# A minibinder against an actinomycete threonyl-tRNA synthetase

Let's begin with the surface our binder covers: a short helical stretch, the strands beside it and several connecting loops. It belongs to threonyl-tRNA synthetase from Actinomycetes, and our sequence may represent just one domain of the enzyme.

Here is the target: MSNPIGYADRPGFHRSAAAWLAPTQLVILPISGTELPNAAALARRCARLGLRAQVVGPDRGGLGARIREARPVPYQAVIGAREASADHVAPRLRDGCRLDPQPVSDVIDRISALIAAHSTELWTDATS

And here is the starting design, a minibinder of 64 residues: PISEAEFEEIVAADPELAARVQAKMERDGLTLANVWAEFDAGSGDDSDEFQEIKRLVLREIRAR

Predicted structure:
């Protein structure tokens, strides 16, 4: 059963915004400083599509800590050295699902389409 | 400096280390490659959990 909504001072528990309403829709997580240029390029591509993205670099802490702090965000995109060299990203969904590395263009096009559709699902594999 | 393959071998060979790496992977939602990349790149993870993983990896390296 879901937790009761009696706790007004716990805003994140039952108040995670739908993906299309979220103030930040995608957090971009370069593993090290080496991937910062790739993360910045991804953020610019997102901005051109109207996706609200933020880069959270290794100066903000270890990868795990950054992932945990970004838990309310609908999407996360991890960029390690393999991803950067292939122009790929490993998407992570707020529901805990981790997707295989995929071309950046495919990921941001899919996220953009789902947001435009006001989808209640974070990801669909085939069409939408 | 160790390769990803050497890291994987070291983790597989030491049950205590394997359990700690698995727990970190589950807690943080990381792949083994992510954990190695943080170990190799010297990321900003200052947690006791990660420091213990580093200690055990270095101990295994010295034992070889």
């Amino acid at each position: 059963m879901s937790n009761p909504i009696g706790y007004a001072d716990r805003p994140g528990f039952h108040r995670s915004a739908a993906a299309w309403l979220a103030p930040t829709q995608l957090v971009i997580l370069p593993i090290s400083g080496t991937e910062l240029p790739n993360a910045a390029a991804l953020a610019r591509r997102c901005a051109r599509l109207g996706l609200r993205a933020q880069v959270v670099g290794p100066d903000r802490g270890g990868l795990g800590a950054r992932i945990r702090e970004a838990r309310p965000v609908p999407y996360q995109a991890v960029i390690g050295a393999r991803e950067a060299s292939a122009d790929h990203v490993a998407p992570r969904l707020r529901d805990g699902c981790r997707l295989d590395p995929q071309p950046v263009s495919d990921v941001i096009d899919r996220i953009s389409a789902l947001i435009a559709a006001h989808s209640t699902e974070l990801w669909t594999d085939a069409t939408s | 400096p160790i390769s990803e393959a050497e890291f994987e071998e070291i983790v597989a060979a030491d049950p205590e280390l394997a359990a700690r790496v698995q727990a970190k992977m589950e807690r943080d939602g990381l792949t083994l490659a992510n954990v190695w990349a943080e170990f190799d790149a010297g990321s900003g993870d200052d947690s006791d959990e990660f420091q213990e993983i580093k200690r055990l990896v270095l101990r295994e390296i010295r034992a070889r």

All structures here are computed, and each edit's effect is inferred from a predicted interface, not measured. Each variant is built from the best design so far, the incumbent, and compared with it.

## Helix 2, helix 3 and the glycine-rich loop

We start with p.Arg27Tyr, in the binder's second helix. Arg27 has no contacts we can trust, because the starting design cannot be placed reliably on the target. Predicted binding improves greatly, and this variant becomes the incumbent. Tyr27 lies against target Arg68 and hydrogen-bonds to it through its own backbone. The edit probably replaces repulsion between two arginines with an aromatic surface that suits a positive neighbour.

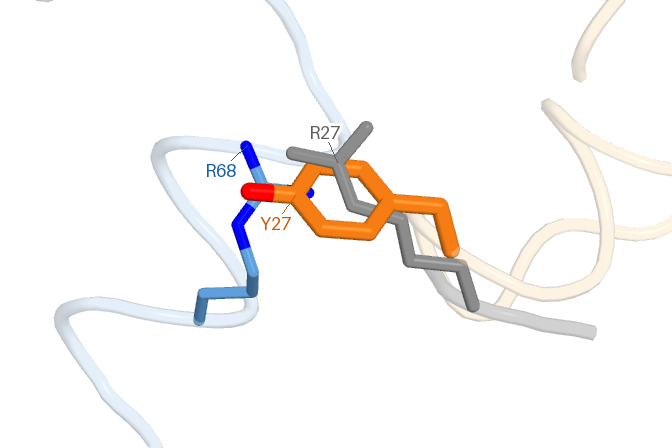
The p.Arg27Tyr edit beside target Arg68, with the old side chain gray, the new one orange and the target's residues blue. Throughout, dashed lines are the polar contacts of just the one model drawn; the discussion ignores those that don't recur across predictions.

Next is p.Gly44Trp, in the loop after helix 3, where the glycine grazes target Pro58, Gly61 and Gly62. This variant is predicted to be a much weaker binder, and it no longer settles into a dependable position. Such a close approach may leave no room for a large ring.

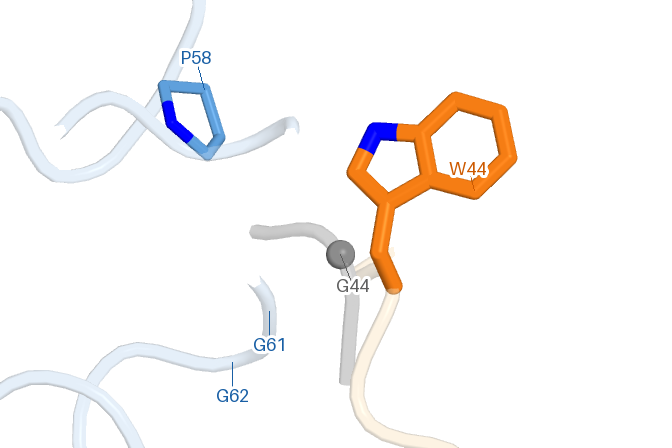
The p.Gly44Trp edit, with target Pro58, Gly61 and Gly62.

Binder Ala41, in helix 3, just brushes target Ser32. Introduce p.Ala41Gln and you get no real shift in predicted binding, so alanine stays. The glutamine hydrogen-bonds to target Ser32 and Glu35, while binder Asp45 loses its packing on target Gly62. Gain and loss may cancel, or the new bonds may simply be worth little against competing water.

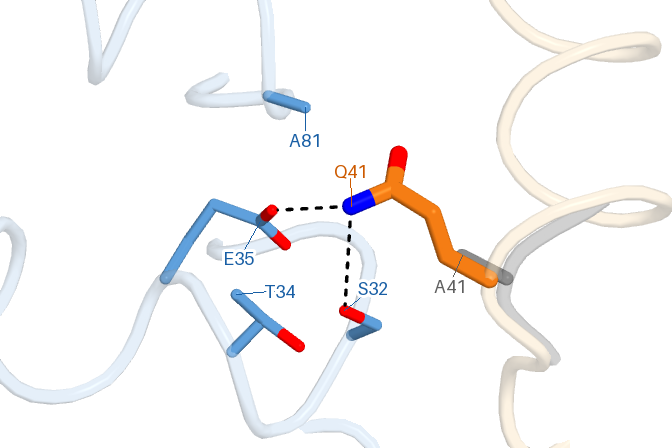
The p.Ala41Gln edit, with target Ser32, Thr34, Glu35 and Ala81.

With p.Tyr27Lys we replace the ring that rests on target Arg68. The computed result is weaker binding. Lysine hardly reaches Arg68, and the backbone hydrogen bond is gone. Both positive residues thus fare worse here than tyrosine, as charge repulsion would suggest.

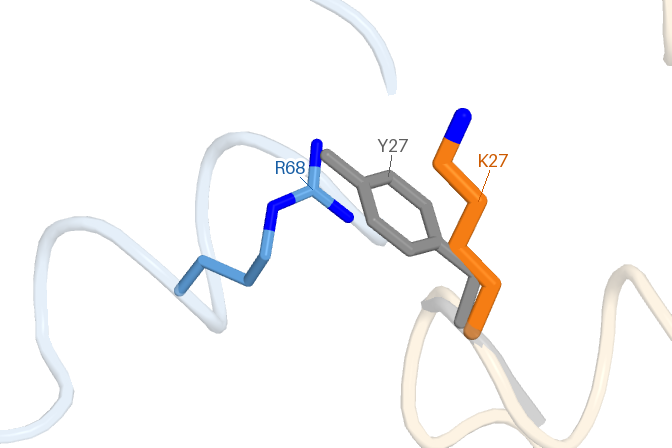
The p.Tyr27Lys edit, with target Arg68.

Back in the loop, binder Asp45 sits against target Gly62. Where p.Asp45Tyr is made, predicted affinity drops steeply, and no reliable placement remains. Added bulk or lost charge could be responsible; this variant cannot separate them.

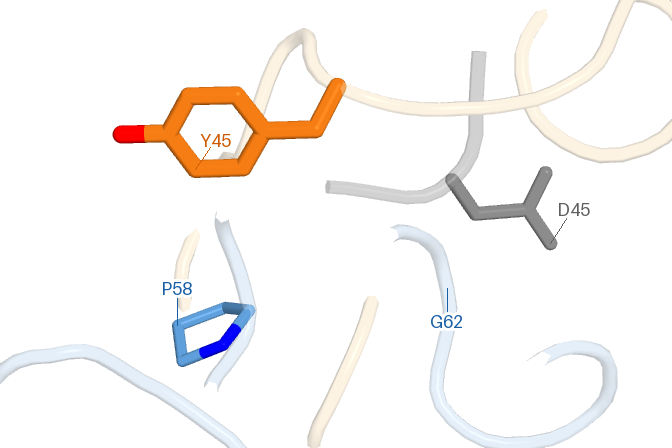
The p.Asp45Tyr variant laid onto the earlier design's pose, with target Pro58 and Gly62.

Nearby, p.Ser43Ala removes the hydroxyl from a serine in faint contact with target Ile31. Modelled binding deteriorates against the incumbent. Alanine still skims Ile31, and now target Ser32 too, so the contacts don't explain the decline.

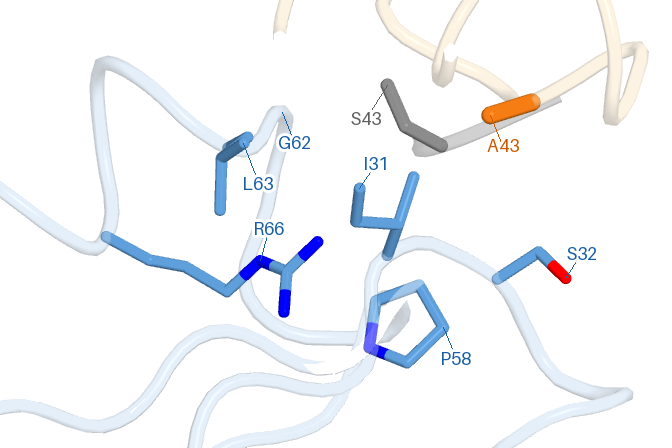
The p.Ser43Ala edit, with target Ile31, Ser32, Pro58, Gly62, Leu63 and Arg66.

The p.Gly44Thr variant revisits the glycine that skirts target Pro58, Gly61 and Gly62. It is expected to be by far the weaker binder, and its position on the target becomes uncertain. Threonine is much smaller than tryptophan, so the space may be very tight, or the loop may need glycine's backbone freedom.

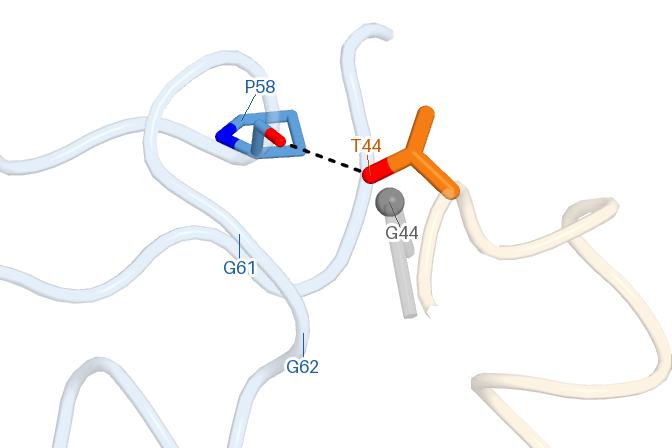
The p.Gly44Thr edit, with target Pro58, Gly61 and Gly62.

## Around the loop between helices 2 and 3

Binder Gly29 offers backbone hydrogen bonds to target Arg92 and Arg98. Introduce p.Gly29Asp and you get a large improvement in predicted binding. This is our new incumbent, with Tyr27 carried along. Asp29 keeps the backbone bond to Arg92, gives up the one to Arg98, and forms salt bridges with both. A negative charge shared by two arginines is the likely source of the gain.

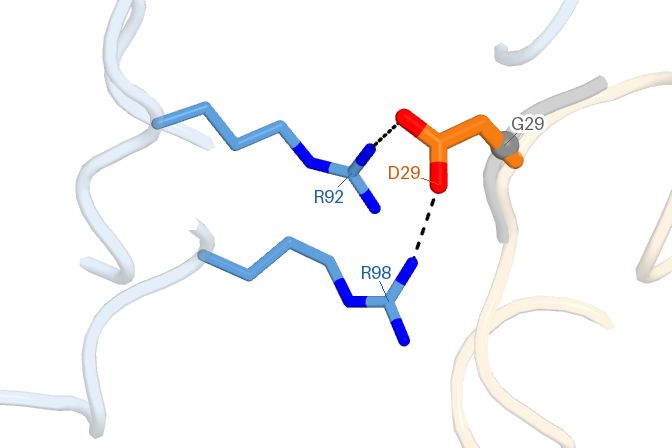
The p.Gly29Asp edit, with target Arg92 and Arg98.

Now consider p.Ala41Asn, at the helix 3 alanine that lightly meets target Ser32. Binding is computed to weaken. Asparagine makes only glancing contact with target Ser32, Glu35 and Ala81. It is shorter than glutamine and generally less comfortable in a helix, so it may pay a price without earning glutamine's hydrogen bonds.

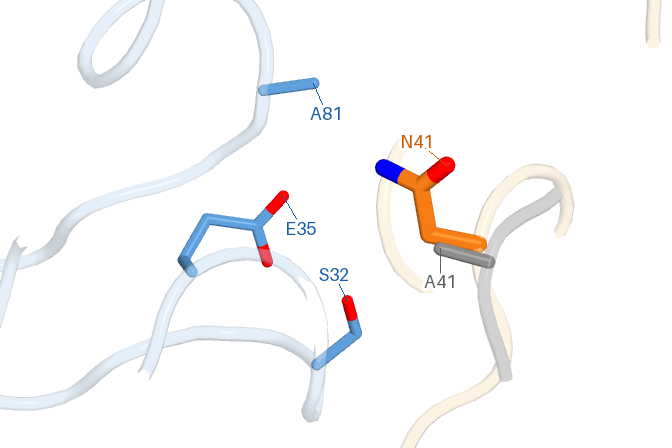
The p.Ala41Asn edit, with target Ser32, Glu35 and Ala81.

In the same helix, binder Asn34 packs against target Leu63 and hydrogen-bonds to target Arg92. With p.Asn34Phe, predicted affinity slips. The ring trades those partners for target Ile31, Val78, Glu83 and Ala90, and binder Ala37 loses its contact with Ile31. The new packing apparently fails to repay what it displaces.

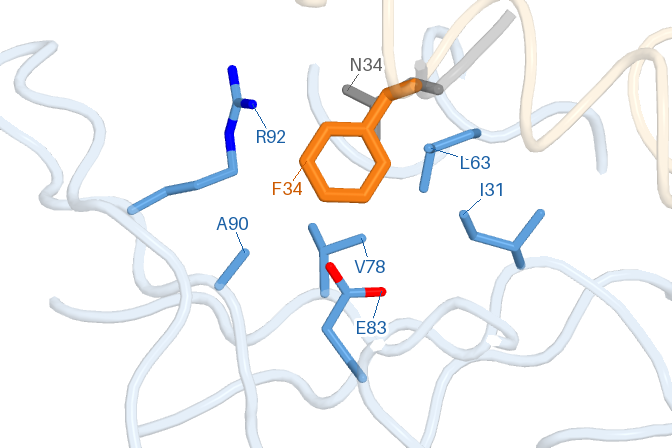
The p.Asn34Phe edit, with target Ile31, Leu63, Val78, Glu83, Ala90 and Arg92.

Then comes p.Leu30Ile, at a loop leucine that leans on target Leu63. Predicted binding holds steady, and the incumbent keeps its leucine. Isoleucine packs on Leu63 too. Binder Asp29 gains a backbone hydrogen bond to target Arg98, while binder Asn34 loses its bond to target Arg92 and binder Glu38 its packing on Leu63. A hydrophobic group of the same size seems to serve, despite this reshuffling.

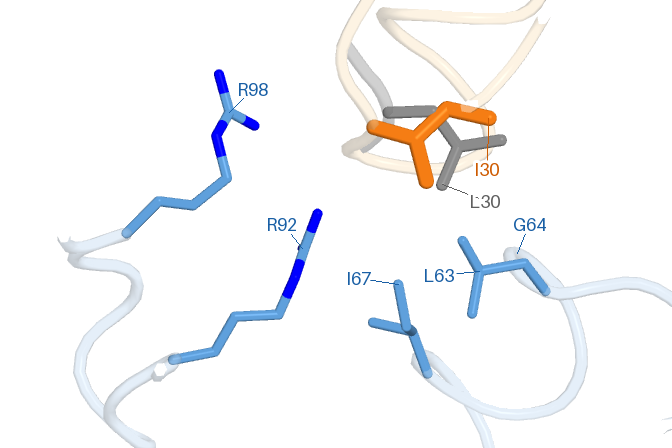
The p.Leu30Ile edit, with target Leu63, Gly64, Ile67, Arg92 and Arg98.

The p.Arg20Lys variant alters a helix 2 residue with no lasting contact with the target. In the prediction it is neither stronger nor weaker, and we keep arginine. Lysine finds no steady partner either, and preserving the charge away from the interface presumably changes little.

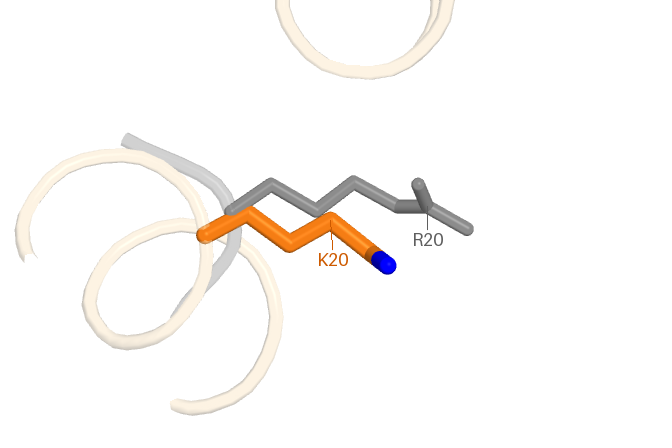
The p.Arg20Lys edit, with no target residue close enough to be drawn.

Return to binder Leu30 and its contact with target Leu63. Introduce p.Leu30Phe and you get a sharp decline in predicted binding, with no trustworthy arrangement of the complex. Since leucine and isoleucine both fit, the ring is probably too large or too rigid for this spot.

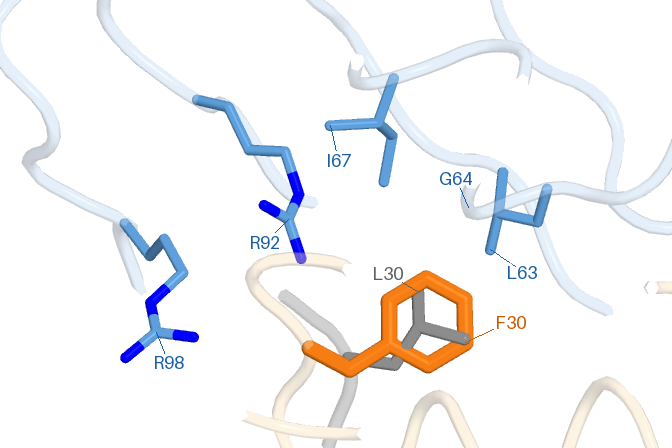
The p.Leu30Phe edit, with target Leu63, Gly64, Ile67, Arg92 and Arg98.

## The two loops and the end of helix 2

With p.Gly44Ala, we add just a methyl group to the glycine that brushes target Pro58, Gly61 and Gly62. The calculation gives much weaker binding. Alanine presses on Gly61, and binder Asp45 comes away from Gly62. Tryptophan, threonine and alanine all cost heavily, which suggests that this position needs glycine's small size, its flexibility or both.

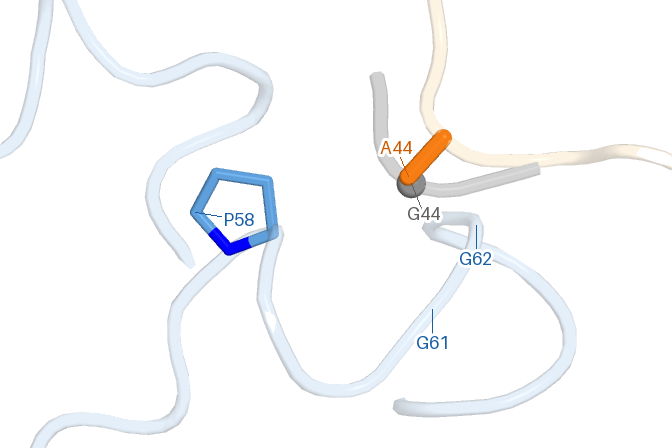
The p.Gly44Ala edit, with target Pro58, Gly61 and Gly62.

Binder Gly42, just after helix 3, has only a fleeting touch with target Ser32. Where p.Gly42Lys is made, expected affinity falls a long way. Lysine makes no consistent target contact, and losing so light a touch hardly explains the result. Perhaps the turn out of the helix needs glycine, or positive charge is unwelcome near this arginine-rich surface.

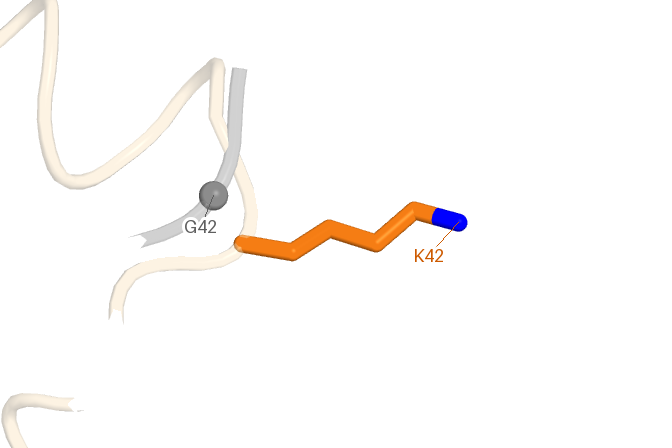
The p.Gly42Lys edit, with no target residue near enough to appear.

Take p.Asp29Ser, at the aspartate that bridges target Arg92 and Arg98. Modelled binding deteriorates severely. Ser29 makes backbone hydrogen bonds to both arginines, and binder Leu30 adds one to Arg98, but the salt bridges are gone. Glycine and serine both offer backbone bonds and both fall far short of aspartate, which points to the charge.

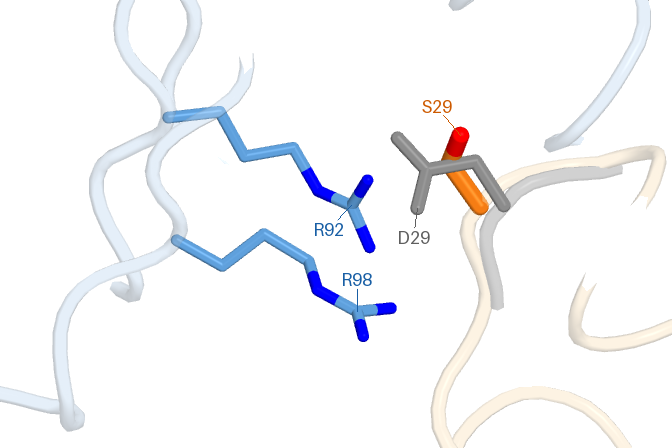
The p.Asp29Ser edit, with target Arg92 and Arg98.

The p.Asp45Asn variant keeps the shape of the binder residue resting on target Gly62 but removes its charge. It is predicted to be much the weaker binder. Asparagine hydrogen-bonds to the backbone of target Pro58 in place of that packing. Bulk alone cannot account for both this result and tyrosine's, so the negative charge probably matters, although Asp45 shows no salt bridge to the target.

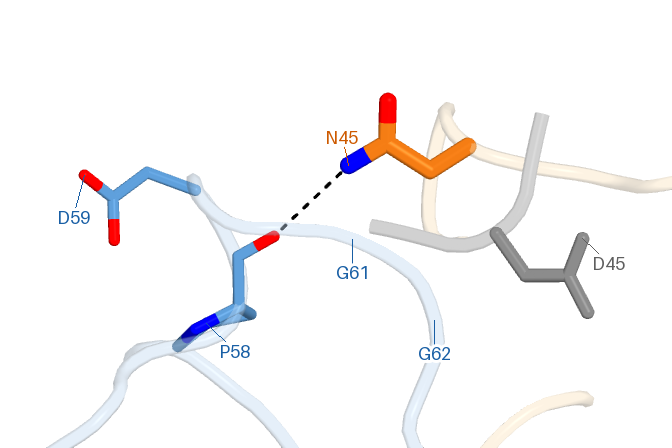
The p.Asp45Asn edit, with target Pro58, Asp59, Gly61 and Gly62.

At the end of helix 2, binder Asp28 packs on target Gly64 and forms a salt bridge with target Arg68. For p.Asp28Ser, the computed outcome is weaker binding. Serine keeps the Gly64 contact and hydrogen-bonds to Arg68, and binder Leu30 now reaches Gly64 as well. Again, a neutral hydrogen bond seems an incomplete substitute for a charge pair.

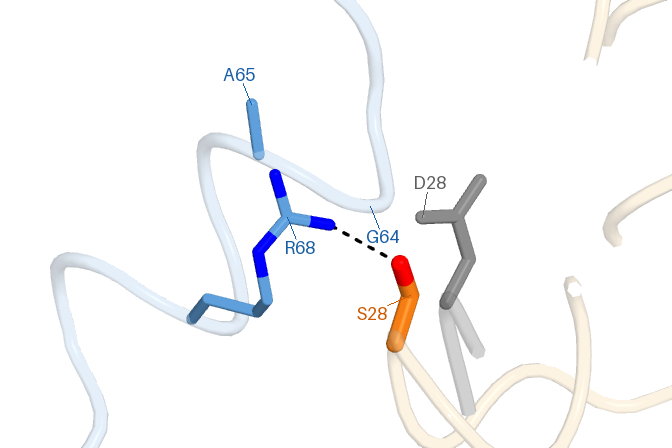
The p.Asp28Ser edit, with target Gly64, Ala65 and Arg68.

## The whole interface

The best design overall is p.Arg27Tyr/p.Gly29Asp, with a confidently modelled interface and far better predicted binding than the start.

Its sequence is: PISEAEFEEIVAADPELAARVQAKMEYDDLTLANVWAEFDAGSGDDSDEFQEIKRLVLREIRAR

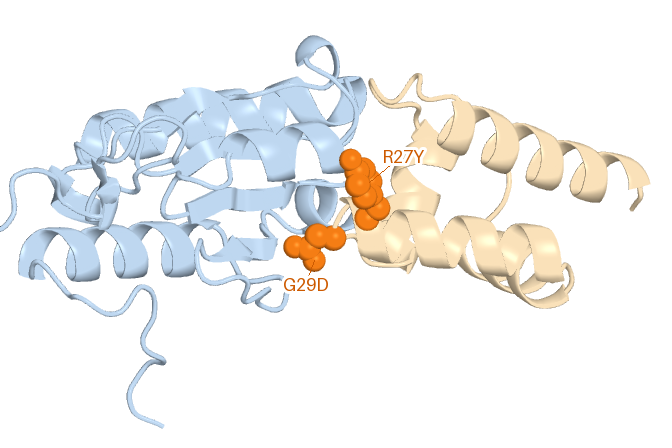
The whole final complex, with the target pale blue, the binder pale orange and the side chains that differ from the start as orange spheres.

So what does this target want? The predictions favor a binder that answers its arginines: tyrosine at 27 and aspartate at 28 for target Arg68, and aspartate at 29 for target Arg92 and Arg98. Around target Leu63, they favor leucine or isoleucine at binder position 30, and asparagine over phenylalanine at 34. Binder Glu4 pairs with target Arg82, while binder Thr31, Ala37 and Glu38 rest on target Arg98, Ile31 and Leu63 respectively, though none of these binder positions is tested by an edit.

In the binder's loop after helix 3, the predictions favor keeping Gly42, Ser43, Gly44 and Asp45, however light their contacts look. They weigh against positive charge at 27, a ring at 30, any side chain at 44, and neutral replacements for the aspartates at 28, 29 and 45. On this surface, they favor matched charges and a close fit over simply adding contacts.